Biochemist: The target is a bleomycin resistance protein, from a family that protects bacteria by sequestering the antibiotic.

Its sequence is: MEARLYVYLSYADAPAALEWLQEVGFEIVRRQDGPNDTVVHAEARMGEAVVMLASSDAGYQRPPLVGQSTGQGLYLLVGDVDDFHRRAVAAGGISVIEPEDTEWGSRRSRVLDPQGQEWSAGTYQPGS

The 64-residue minibinder starts as: NRRRYYYVKEFREEATERAREKNTSDIESVVYEAERDRNGDYDPDDSTTTVYFEDGDRRTYRRR

Where is the site?

Structural biologist: It spans a helical patch around the target's E19, Q22 and E23, the strand from E27 to P35, and the neighbouring R45. The binder faces it with its first helix, its first strand and a loop. All the structures and binding effects here are computed, not measured. Each mutant is compared with the parent, meaning the best design up to that point.

Biochemist: What does Y32R do in the binder's first strand?

Structural biologist: Its predicted effect is negative. Y32 rests against the target's I28 and makes a backbone hydrogen bond with its R31. With arginine, the binder has no reliable placement. A positive charge probably suits neither the hydrophobic I28 nor the nearby target arginines.

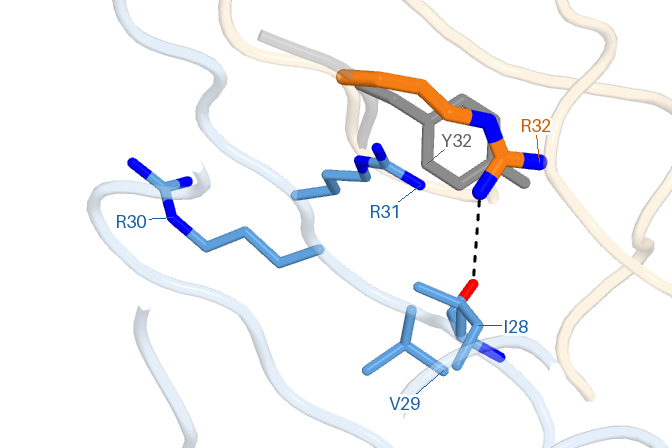
Y32R beside the target's I28, V29, R30 and R31, with the old side chain gray, the new one orange and target residues blue. The close-ups each come from a single predicted structure, whose polar contacts are dashed; the text counts only contacts that most of the models share.

Biochemist: And R4F/Y5F/E33D?

Structural biologist: It is predicted to be harmful. In the parent, R4 grazes the target's E27, Y5 lies against its E19 and Q22, and E33 forms a salt bridge with its R30. The mutant's position is uncertain. Losing a charge, losing a hydroxyl or shortening the acid could each matter.

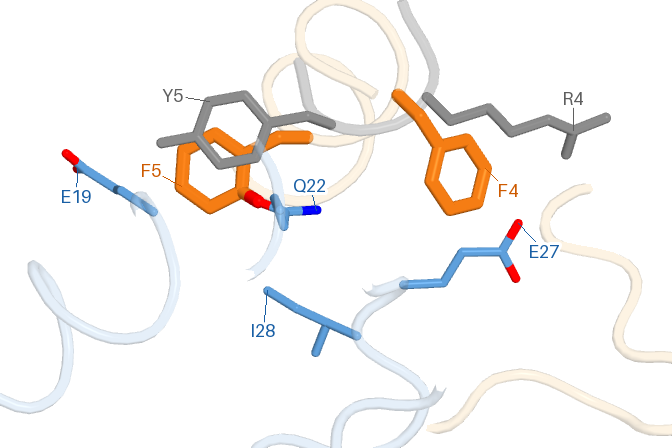
R4F and Y5F with the target's E19, Q22, E27 and I28.

Biochemist: What about R2Q/V30I/E33F?

Structural biologist: Predicted binding is reduced, and no clear binding mode emerges. The parent's R2 has no lasting contact, while V30 pairs through its backbone with the target's D33. Phenylalanine cannot replace E33's salt bridge to the target's R30, though the three mutations cannot be judged separately.

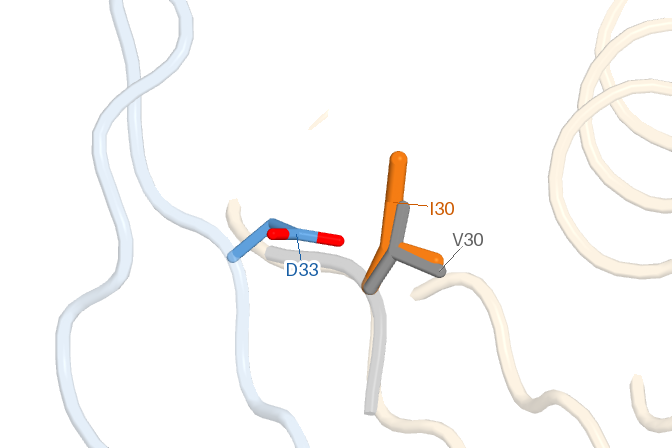
V30I near the target's D33.

Biochemist: How does V30M fare alone?

Structural biologist: It is predicted to be harmful. V30 bonds to the target's D33 through its backbone, which methionine could also do, yet the mutant docks without confidence. Valine branches at its beta carbon and favors strands, so it may hold that backbone in shape better.

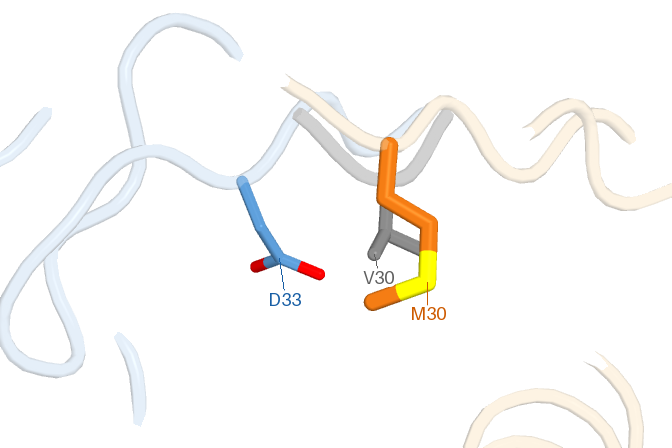
V30M near the target's D33.

Biochemist: And Y5E/Y32R/E33T?

Structural biologist: The predicted effect is negative, with no dependable arrangement of the complex. Y5E replaces a ring resting on the target's E19 with a like charge, and E33T removes the partner for the target's R30. Y32R is unfavorable alone, so the other two cannot be assigned any blame.

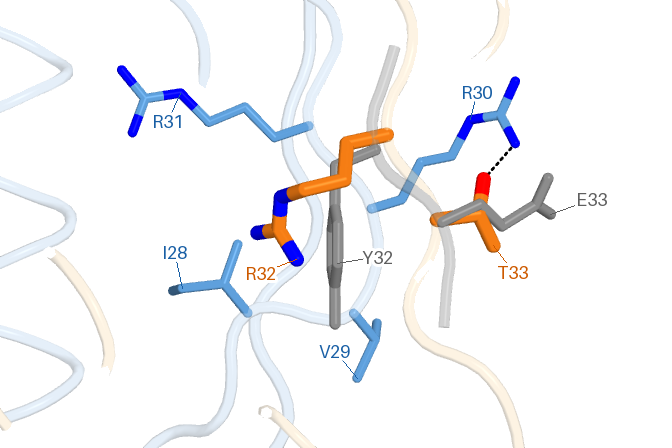
Y32R and E33T with the target's I28, V29, R30 and R31.

Biochemist: What happens with A34V?

Structural biologist: Predicted binding is greatly improved. Both alanine and valine make a backbone hydrogen bond with the target's V29 and pack against it. The partner stays the same, so I infer that valine covers this hydrophobic spot more fully and steadies the strand. This mutant becomes the parent.

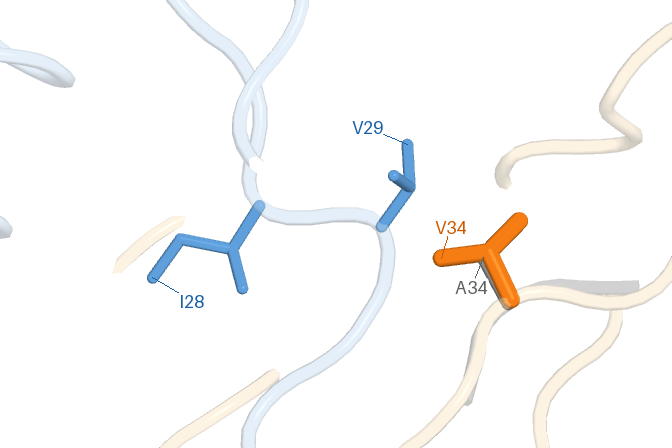
A34V beside the target's I28 and V29.

Biochemist: What does Y32D do?

Structural biologist: It is predicted to be very harmful. Tyrosine's contact with the target's I28 and backbone bond to its R31 give way to an unresolved placement. Since both charges fare poorly here, the position probably needs an uncharged, bulky side chain. Aspartate is also a poor strand former.

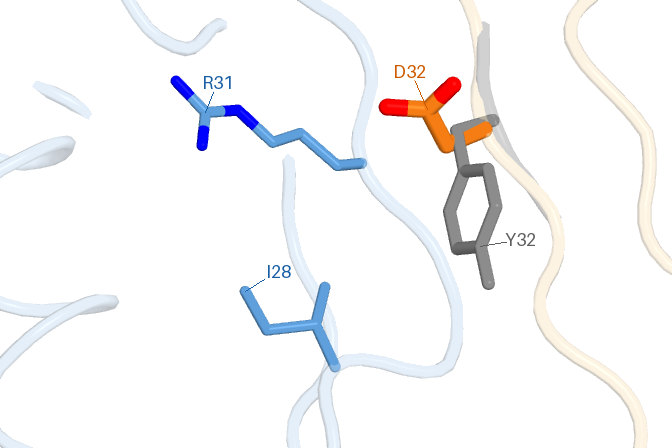
Y32D with the target's I28 and R31.

Biochemist: And V30T?

Structural biologist: Predicted binding is essentially unchanged. The backbone bond to the target's D33 persists. Threonine shares valine's size and branching, suggesting that shape matters more than hydrophobicity here. The parent keeps valine.

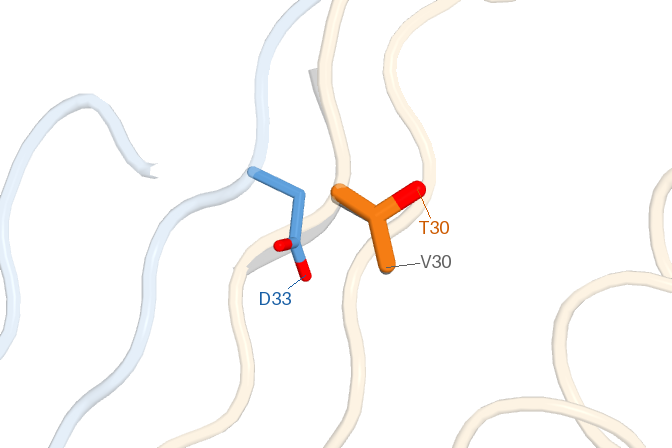
V30T near the target's D33.

Biochemist: What about Y42T, in the binder's loop?

Structural biologist: The predicted effect is negative. Y42 lies against the target's V29 and R45. Threonine still touches R45 and gains hydrogen bonds to it and the target's E27, but leaves V29. Exposed polar bonds apparently do not make up for the ring's coverage.

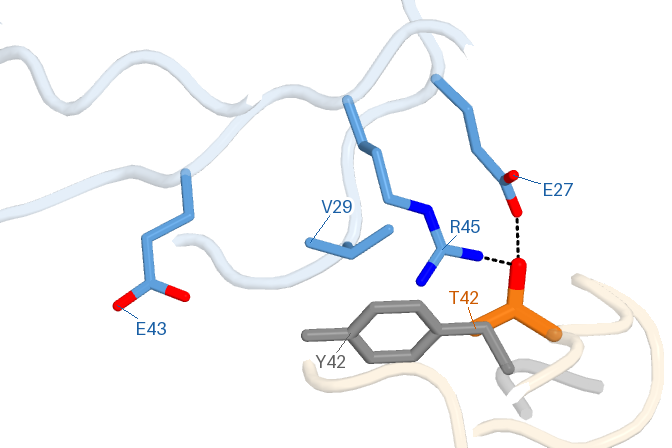
Y42T with the target's E27, V29, E43 and R45.

Biochemist: How does V30L compare?

Structural biologist: Predicted binding is sharply reduced. The backbone bond to the target's D33 survives, so the contacts do not explain it. Like methionine, leucine is larger than valine and lacks beta branching, which fits a preference for a compact strand former.

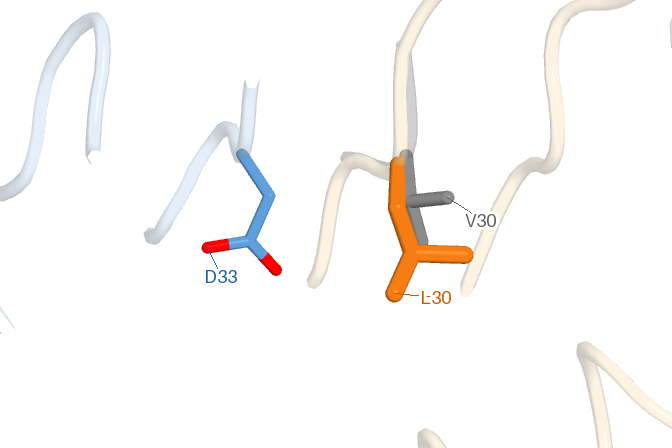
V30L near the target's D33.

Biochemist: And E28Q?

Structural biologist: It is predicted to be harmless, with no gain. Either side chain only brushes the target's D33, G34 and P35. Elsewhere, the binder's R4 loses a salt bridge to the target's E27, at no evident cost. The parent stays as it is.

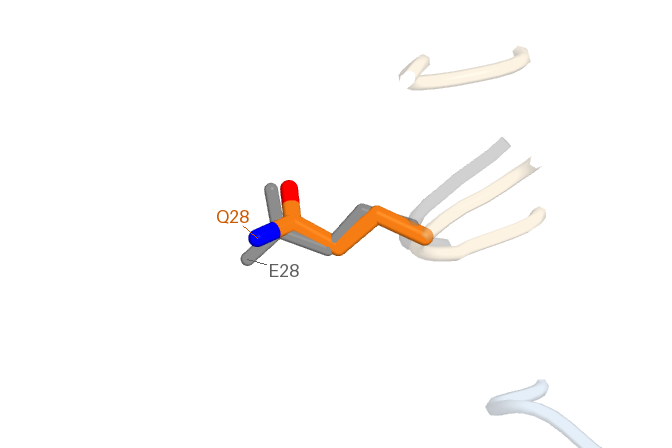
E28Q, with no target residue close enough to draw.

Biochemist: What does V8Q do in the first helix?

Structural biologist: The predicted effect is positive. Valine has no persistent contact, whereas glutamine hydrogen-bonds to the target's Q22 and the backbone of its I28. The longer, polar side chain seems to bridge the target's helix and strand, although the binder's Y32 stops packing on I28. V8Q is carried forward.

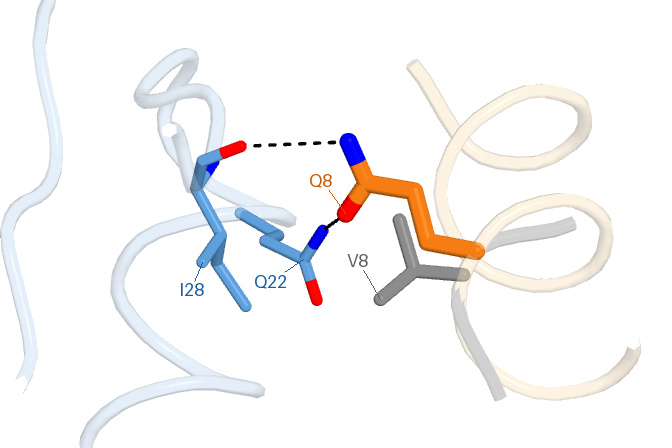
V8Q with the target's Q22 and I28.

Biochemist: And R12Q?

Structural biologist: Predicted binding is reduced. R12 lies along the target's R31, despite their like charges, and forms a salt bridge with its D33. Glutamine keeps only a hydrogen bond to D33. The binder's Q8 and Y32 gain packing on the target's I28, but arginine's reach and charge appear to be worth more.

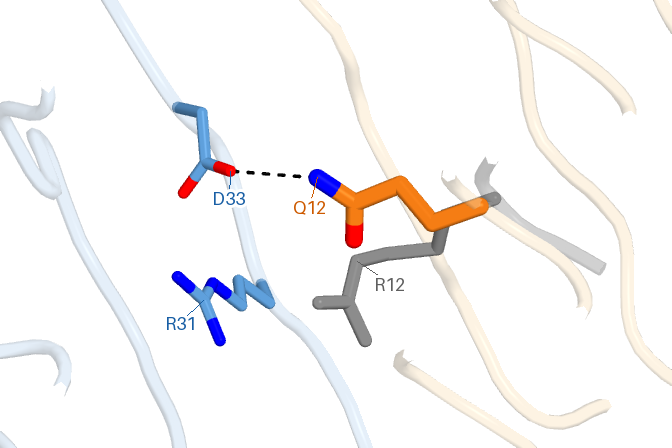
R12Q with the target's R31 and D33.

Biochemist: What about N1S/Y7E/Y32F?

Structural biologist: Together they are predicted to be helpful. N1 only skims the target's Q22, while S1 bonds through its backbone to the target's E27. Position 7 has no regular contact either way. F32 keeps the backbone bond to the target's R31 and also packs against it, consistent with a ring suiting this position.

Nearby, the binder's Y5 gains contact with the target's I28, and Y6 takes over from Y5 in hydrogen-bonding to the target's E19. No single mutation can claim the gain, and all three enter the parent.

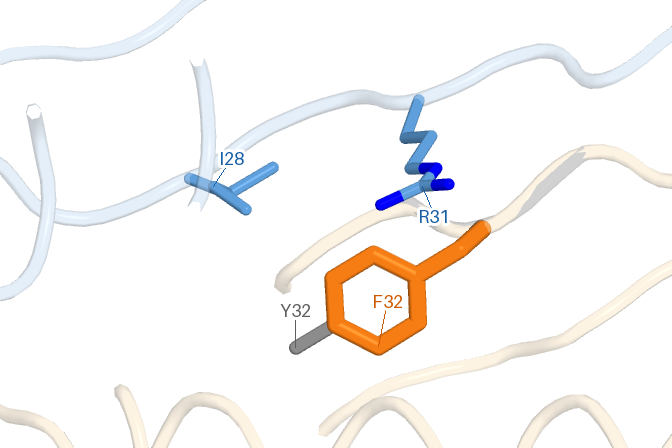
Y32F with the target's I28 and R31.

Biochemist: And E10A/R38E/T49V?

Structural biologist: Predicted binding is improved, though none of these positions touches the target steadily before or after. Elsewhere, the binder's R2 gains a backbone hydrogen bond to the target's Q22, and Q8 recovers its bond to the target's I28 backbone, which is not steady in the parent. Alanine favors helices and valine favors strands, so a firmer fold is one possible reason. All three are kept.

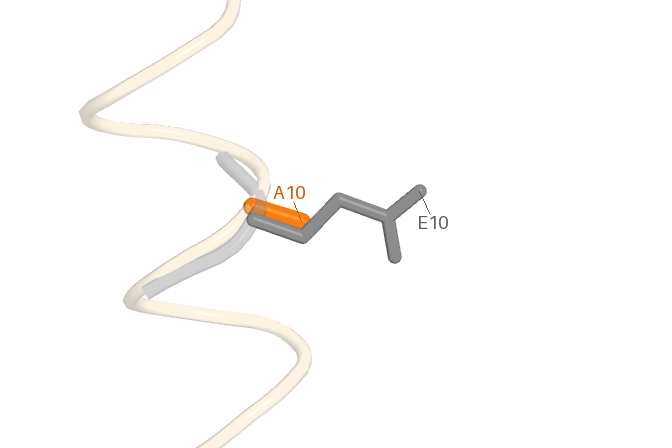
E10A, with no target residue close enough to draw.

Biochemist: What does E28A do?

Structural biologist: Its predicted effect is neutral. Alanine, like glutamate, makes only glancing contact with the target's D33, G34 and P35. As with E28Q, the charge seems dispensable. The parent keeps E28.

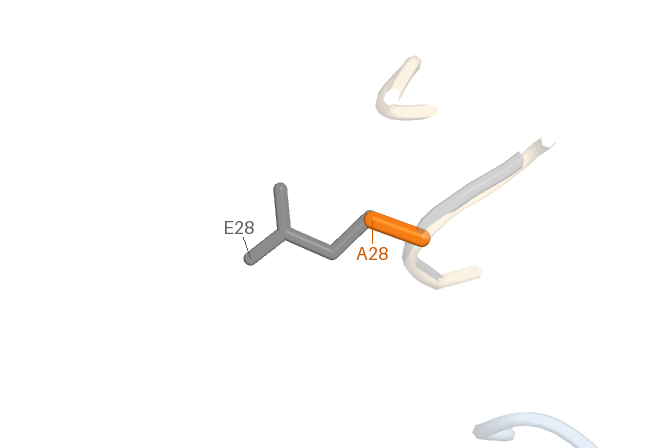
E28A, with no target residue close enough to draw.

Biochemist: Which design comes out best overall?

Structural biologist: The one carrying N1S/Y7E/V8Q/E10A/Y32F/A34V/R38E/T49V. Its predicted binding is greatly improved over the start, and its interface is modelled with confidence.

Its sequence is: SRRRYYEQKAFREEATERAREKNTSDIESVVFEVERDENGDYDPDDSTVTVYFEDGDRRTYRRR

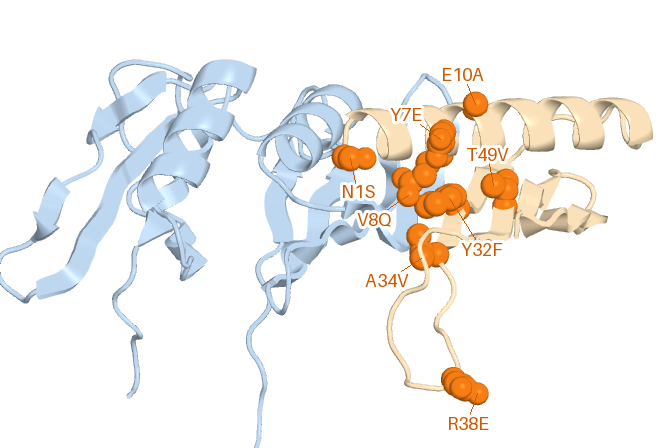
The final complex, with the target pale blue, the binder pale orange and side chains that differ from the start as orange spheres.

Biochemist: So what does this target want from a binder?

Structural biologist: The predictions favor a strand paired with its own, binder positions 30, 32 and 34 bonding to the backbone of target D33, R31 and V29. Position 30 suits compact, beta-branched valine or threonine, and position 32 an aromatic ring. Valine at 34 and tyrosine at 42 cover the target's V29. The binder's E33 pairs with the target's R30, though it is never changed alone.

On the helix, they favor glutamine at 8 to reach the target's I28 backbone and arginine at 12 for its D33. Y5 packs on the target's E19, Q22 and I28, while the binder's R2 and R4 meet the acidic E23 and E27, although the separate worth of those contacts is untested.

They disfavor arginine or aspartate at 32, leucine or methionine at 30, and trading Y42 or R12 for a smaller polar residue, even one that makes hydrogen bonds.